Researcher: The target is a cystatin kininogen-type domain of Atlantic salmon kininogen: CDDKDVEAAVDLALVKYNQKLPYGNQLALYQILESSKAQNDSCTQYFVEFNSRVTDCPAGGDKVWRDCDYLPTGNKVPRPCKATVHMSETDKKVLAVFCDPVEAP
The starting antibody Fv, numbered sequentially along each chain, is: VH: EVQLVQSGAEVKKPGSSVKVSCKASGGSISNYPISWVRQAPGQGLEWMGGIDTILGTANYAQKFQGRVTITADESTSTAYMELSSLRSEDTAVYYCARSRAPYSPLSSWGQGTLVTVSS VL: NFMLTQPHSVSESPGKTVTISCTRSSGSFGLGGAYWYQQRPGSAPTTVIYRGDKRPSGVPDRFSGSIDSSSNSASLTISGLKTEDEADYYCQSYDFSLVQWVFGGGTKLTVL

The two are predicted to dock like this:
Amino acid sequence: CDDKDVEAAVDLALVKYNQKLPYGNQLALYQILESSKAQNDSCTQYFVEFNSRVTDCPAGGDKVWRDCDYLPTGNKVPRPCKATVHMSETDKKVLAVFCDPVEAP
Amino acid sequence: EVQLVQSGAEVKKPGSSVKVSCKASGGSISNYPISWVRQAPGQGLEWMGGIDTILGTANYAQKFQGRVTITADESTSTAYMELSSLRSEDTAVYYCARSRAPYSPLSSWGQGTLVTVSS
Amino acid sequence: NFMLTQPHSVSESPGKTVTISCTRSSGSFGLGGAYWYQQRPGSAPTTVIYRGDKRPSGVPDRFSGSIDSSSNSASLTISGLKTEDEADYYCQSYDFSLVQWVFGGGTKLTVL
């Protein structure tokens, strides 16, 4: 297991988080903070912590987070996210993803 | 359109420090990363470090850790790069550059500041 | 930290196609992507490719970029070479863990 698997896990987590958004704006990656893994013969679970920022892409749109720009206005502080991602040769699944909500002004 | 204007050329002695400024006009440095990139004569581009003006935190390439300090003054829309313990190998053109996000290209570049380190 | 390795120089005739490679030593181009800059003597660099394969407005479509994840490399391809394409080209990638940019060593393109 190497750094590209961690980056893939973070990407999958963030895509899933954004797909589940009912309204508002998508998040894009700011910084990968921590990662760890648990593996057996056929699969690996990744535990990742990362920060994300709100972008100019609306929820429900067809853009992926990498194609979105950070919002220049509003709450700009990176939001902590945590995720658990299951990866095997045949299956990649985000088991959980959570990002802190934007604080009210 | 944001324009980045850097301070003028400097001649320095080995062992001293230099502080180069980078002022934004027609816009702001707030909310955008500012990077510092240098290029020695006949050599390639070398990223030195950058600052996140929202968090006020700077990140430095390992080669420069301990010798470089990058700061920003949002009230004057000016970023600064200070390089200490200068050596002849530090002779270079120093550029500042702005991007919209960490994964966005360095799209606005200053004109460059020549720093010459000689006895 | 990772390093980006480029050939020191490449050359090709007008009208032909050249490919400049950029190999990343660890991690992946995935999230960091690949960025390509053109620099003519005495000028600041300008972006010709960002996030692997995208062109800024004003960059001719004969410039294209790609990433090969199996070899952990990025490529800049210039088709229909013109003498004005003679310049230094730098690849660049971003490290989301360290929040840092890294440049390759640069490639001098000569159009014969």

Modeller: All structures and outcomes here come from computation, not experiment.

Researcher: Light G30 grazes target E7, while light F96 rests on target L29 and I32, with a backbone hydrogen bond to the latter. Should I prioritize light G30R with F96Y?

Modeller: Yes, predicted binding rises, making this the best design so far. The tyrosine keeps those contacts and adds target W65, while the arginine brushes target A8 and R66. Broader aromatic packing may help, though the edits are not separated.

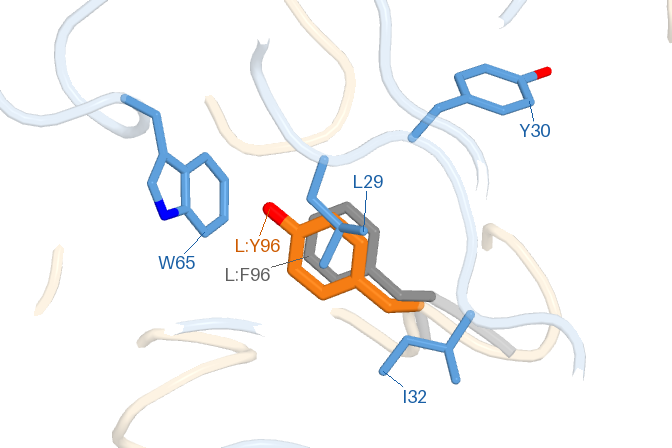
Light F96Y near target L29, I32 and W65, with the old side chain gray, the new one orange and target residues blue. Here and below, any dashes link polar atoms that lie close in one sampled model; some don't hold up in repeat predictions, and the text doesn't count them.

Researcher: Light G27 skims target D3, K4 and E7, light R30 brushes A8 and R66, and light R51 bonds to the target's R66 backbone and D67. True or false: light G27A, R30W and R51Y would boost affinity.

Modeller: False; predicted affinity drops sharply. The variant has no reliable placement, so its contacts are unknown. Losing the salt bridge to target D67 or distorting the first light loop could be responsible.

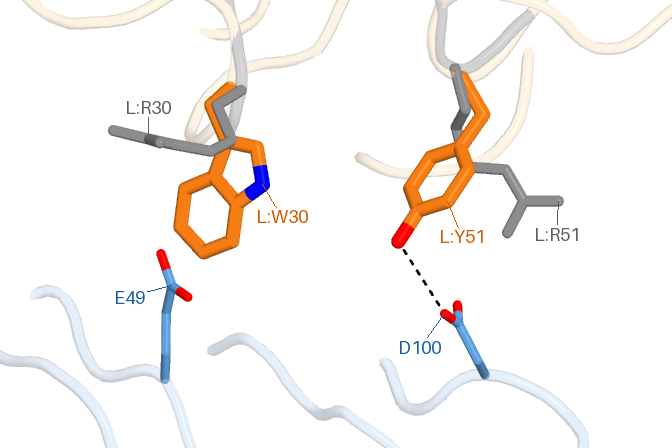
Light R30W and R51Y with target E49 and D100, the old binder overlaid on the new pose.

Researcher: Heavy N31 touches target P72 and hydrogen-bonds to K76, heavy L55 lies against target Y30 and P78, and light L31 meets target E7, L29 and W65. Do you estimate that heavy N31R and L55R with light L31F strengthen, weaken or preserve binding?

Modeller: They preserve it, by this estimate, and are not kept. Heavy R31 loses the bond to target K76, heavy R55 bonds to that residue's backbone, and light F31 adds target I32. Light R24 loses its salt bridge to target E7, so gains and losses may cancel.

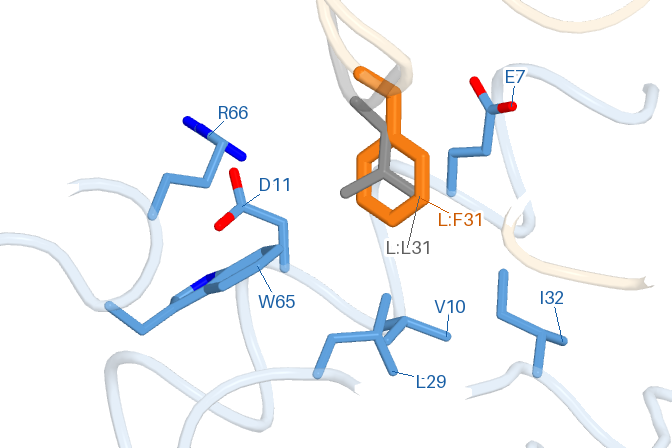
Light L31F among target E7, L29, I32 and W65.

Researcher: Heavy N31 still meets target P72 and K76, light G27 skims the target helix, and light Y96 covers target L29, I32 and W65. Would one anticipate weaker binding from heavy N31Y with light G27A and Y96W?

Modeller: Yes, much weaker binding is anticipated, with no dependable pose. Both variants carrying light G27A fare badly, hinting that the loop needs glycine's flexibility, but the bulky accompanying edits could also be the cause.

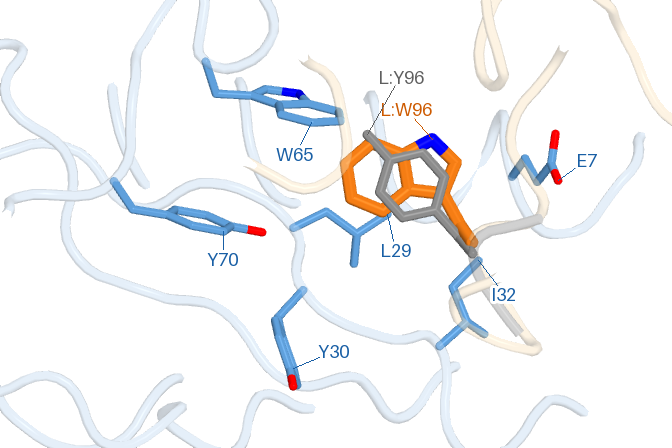
Light Y96W with target L29, I32 and W65.

Researcher: Heavy P102 sits against target Y70, light R30 near target A8 and R66, and light V99 against target Q31. I wonder whether heavy P102R with light R30I and V99Y makes a weaker binder.

Modeller: Yes, it is predicted to be weaker. Heavy R102 bonds to the target backbone at W65, R66 and C68, light I30 touches target R66, and light Y99 bonds to target Y30. However, light S28 loses its hydrogen bond to target E7, and heavy Y103 leaves target Y70. Those losses may outweigh the additions.

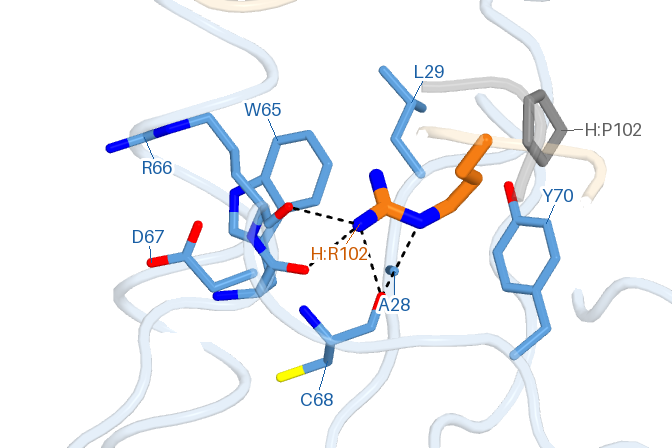
Heavy P102R beside target W65, R66, C68 and Y70.

Researcher: Heavy S99 and A101 make no lasting contact, while light L31 touches target E7, L29 and W65. Should I prioritize heavy S99G and A101R with light L31I?

Modeller: Yes, predicted binding rises greatly, and this becomes the best design so far. Heavy R101, in the third loop, hydrogen-bonds to the target backbone at R66 and C68 and lies along D69 and Y70. Light I31 meets target E7 and D11, while heavy G99 stays out of contact. Arginine plausibly suits this acidic loop's backbone carbonyls, but the gain belongs to the three edits together.

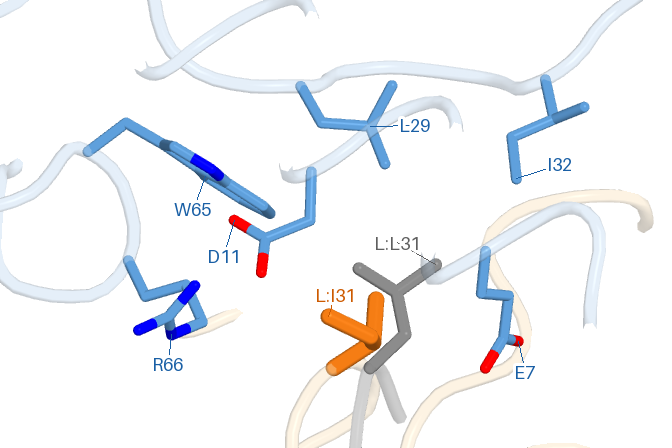
Light L31I near target E7, D11, L29 and W65.

Researcher: Light S97 bonds through its backbone to target Q31, and light L98 has no stable partner. True or false: light S97T with L98K would boost affinity.

Modeller: False; predicted affinity stays level, so neither is kept. Threonine retains the backbone bond and lysine finds no partner, which probably explains it.

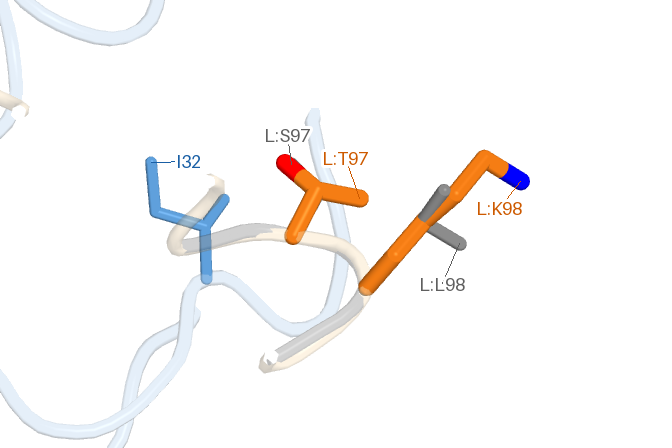
Light S97T and L98K near target I32.

Researcher: Heavy T57 grazes target Y30, heavy R101 holds the target loop from R66 to Y70, and heavy Y103 is now unengaged. What is your estimate for heavy T57L, R101N and Y103Q?

Modeller: Binding is preserved, by this estimate, and the best design so far stands. Heavy N101 bonds to target D69 and touches Y70, heavy Q103 skims that region, and heavy L57 makes no lasting contact. The asparagine's bond may partly replace the arginine's.

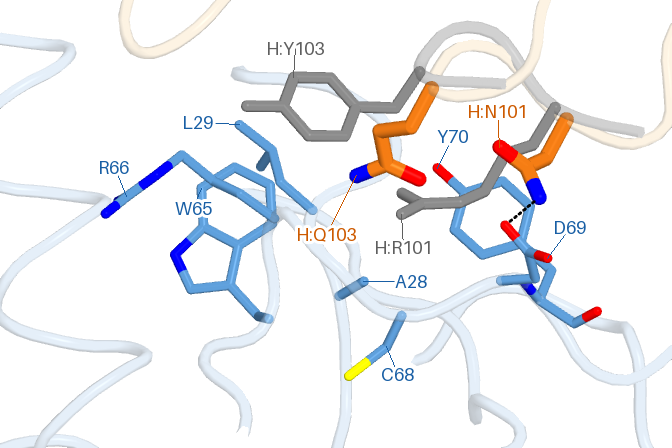
Heavy R101N and Y103Q near target R66, C68, D69 and Y70.

Researcher: Light G32 has no regular contact, and light S97 bonds to target Q31. Would one anticipate weaker binding from light G32S with S97T?

Modeller: No, comparable binding is anticipated, and neither is adopted. The new serine only brushes target E7 and the threonine keeps the backbone bond, so they seem to add little.

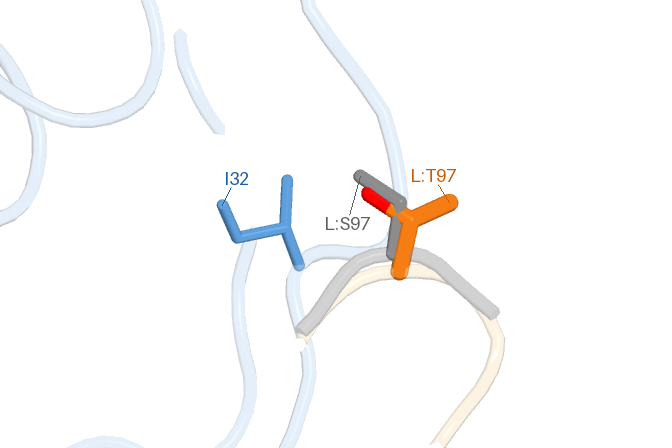
Light S97T beside target I32.

Researcher: Heavy L106 also lacks a steady contact. Does heavy L106F, with light S97T beside target Q31, make a weaker binder?

Modeller: Not weaker, just equivalent in the prediction, so nothing carries forward. The phenylalanine does not engage the target and the threonine's backbone bond persists, consistent with little change.

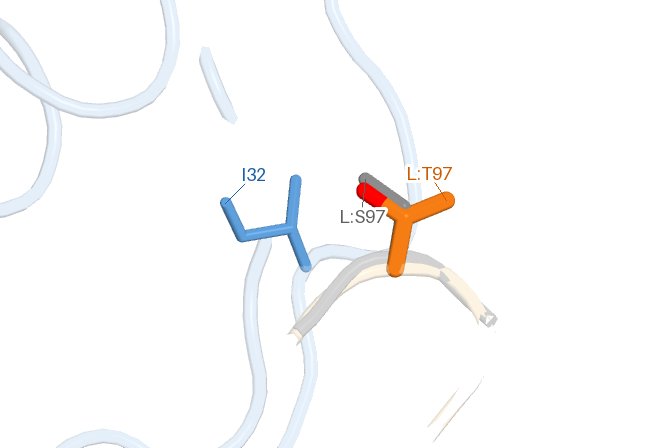
Light S97T with target I32.

Researcher: Heavy R100 grazes target D69, light I31 rests on target E7 and D11, and light V99 on target Q31. Should I prioritize heavy R100L with light I31Y and V99Q?

Modeller: No, predicted binding falls. Light Y31 hydrogen-bonds to target D11 and light Q99 to the target Y30 backbone, but light S28 loses its bond to target E7 and light Y96 leaves target W65. Larger side chains may displace their neighbours, and removing positive charge near target D69 may also cost.

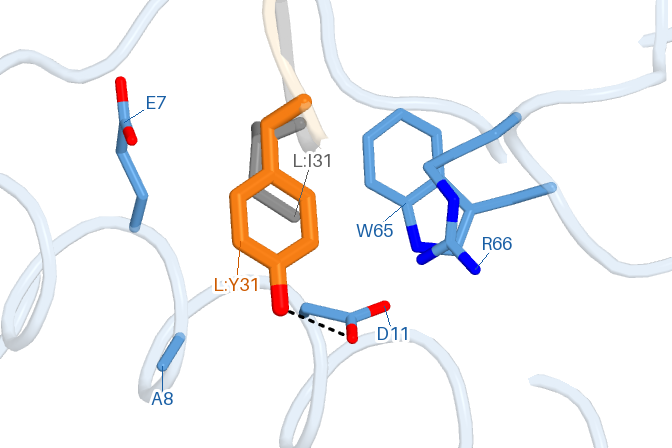
Light I31Y against target E7, A8, D11 and R66.

Researcher: Heavy P102 now has no consistent contact, and light S97 still bonds to target Q31. True or false: heavy P102I with light S97T would boost affinity.

Modeller: True, predicted affinity goes up, and this is now the best design so far. Isoleucine lies against target D67, C68 and D69, while threonine keeps the backbone bond. Since earlier variants with light S97T stay level, the new packing is a plausible explanation, although neither edit appears alone.

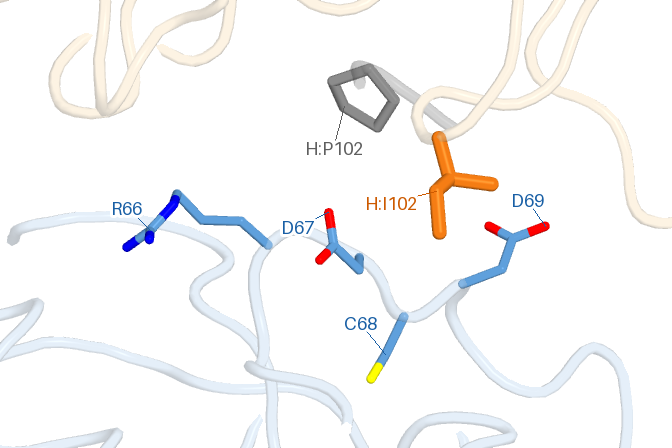
Heavy P102I beside target D67, C68 and D69, the old binder overlaid on the new pose.

Researcher: Heavy I54 touches target P72 and K76, while heavy R101 bonds to the target backbone at W65 and C68 and touches Y70. Do heavy I54E and R101N strengthen, weaken or preserve binding?

Modeller: They weaken it, by this estimate. Glutamate forms a salt bridge with target K76 but leaves P72, asparagine keeps only target Y70, and heavy I102 loses target C68 and D69. An exposed salt bridge may not repay the lost packing and bonds. Heavy R101N is tolerated in an earlier variant, so it cannot simply take the blame.

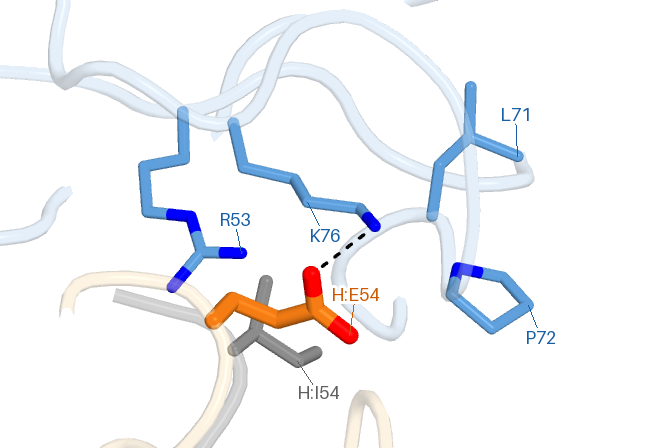
Heavy I54E near target P72 and K76.

Researcher: Heavy L55 nestles among target Y30, R53, K76 and P78, and light V99 touches target Q31. Would one anticipate weaker binding from heavy L55F with light V99T?

Modeller: No, comparable binding is anticipated, and neither is kept. Phenylalanine trades target K76 and P78 for Y70 and N75, and threonine keeps target Q31, apparently an even exchange.

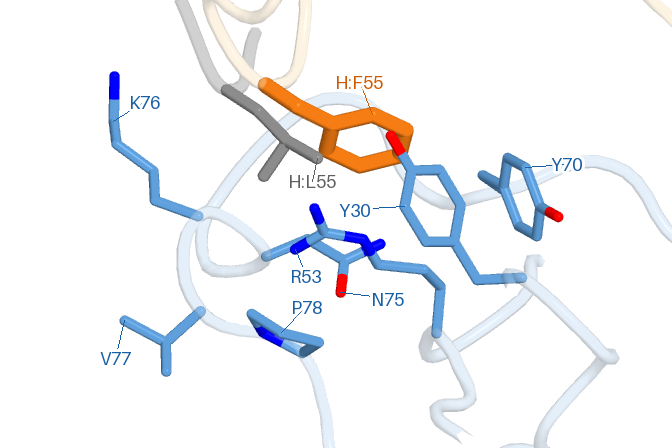
Heavy L55F among target Y30, R53, Y70 and N75.

Researcher: Which design is best overall?

Modeller: The one carrying heavy S99G, A101R and P102I with light G30R, L31I, F96Y and S97T, predicted to bind far better than the start: VH: EVQLVQSGAEVKKPGSSVKVSCKASGGSISNYPISWVRQAPGQGLEWMGGIDTILGTANYAQKFQGRVTITADESTSTAYMELSSLRSEDTAVYYCARGRRIYSPLSSWGQGTLVTVSS VL: NFMLTQPHSVSESPGKTVTISCTRSSGSFRIGGAYWYQQRPGSAPTTVIYRGDKRPSGVPDRFSGSIDSSSNSASLTISGLKTEDEADYYCQSYDYTLVQWVFGGGTKLTVL

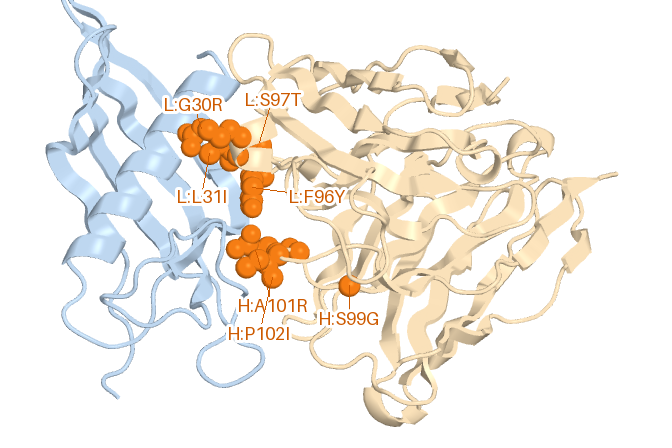
The final complex, with the target pale blue, the binder pale orange and changed side chains as orange spheres.

Researcher: What does this target want from a binder?

Modeller: The predictions favor positive charge and hydrogen-bond donors around the target loop from W65 to Y70. Heavy R100 and light R51 pair with its aspartates, heavy R101 bonds to its backbone, and heavy I102 adds branched, nonpolar packing. Nearby, heavy D52 pairs with target R53, while hydrophobic heavy I54 and L55 cover target P72, K76 and P78.

Along the target helix, they favor light R24, S28 and R30 as polar partners for target E7 and D11, with the aliphatic light I31 alongside. Aromatic light Y96 covers target L29, I32 and W65, and a small residue at light 99 suits target Q31.

They disfavor variants that replace light G27 or R30, remove the charge at light 51 or heavy 100, or enlarge light 99, though all that evidence comes from combined edits. Above all, they caution against adding contacts that dislodge existing ones.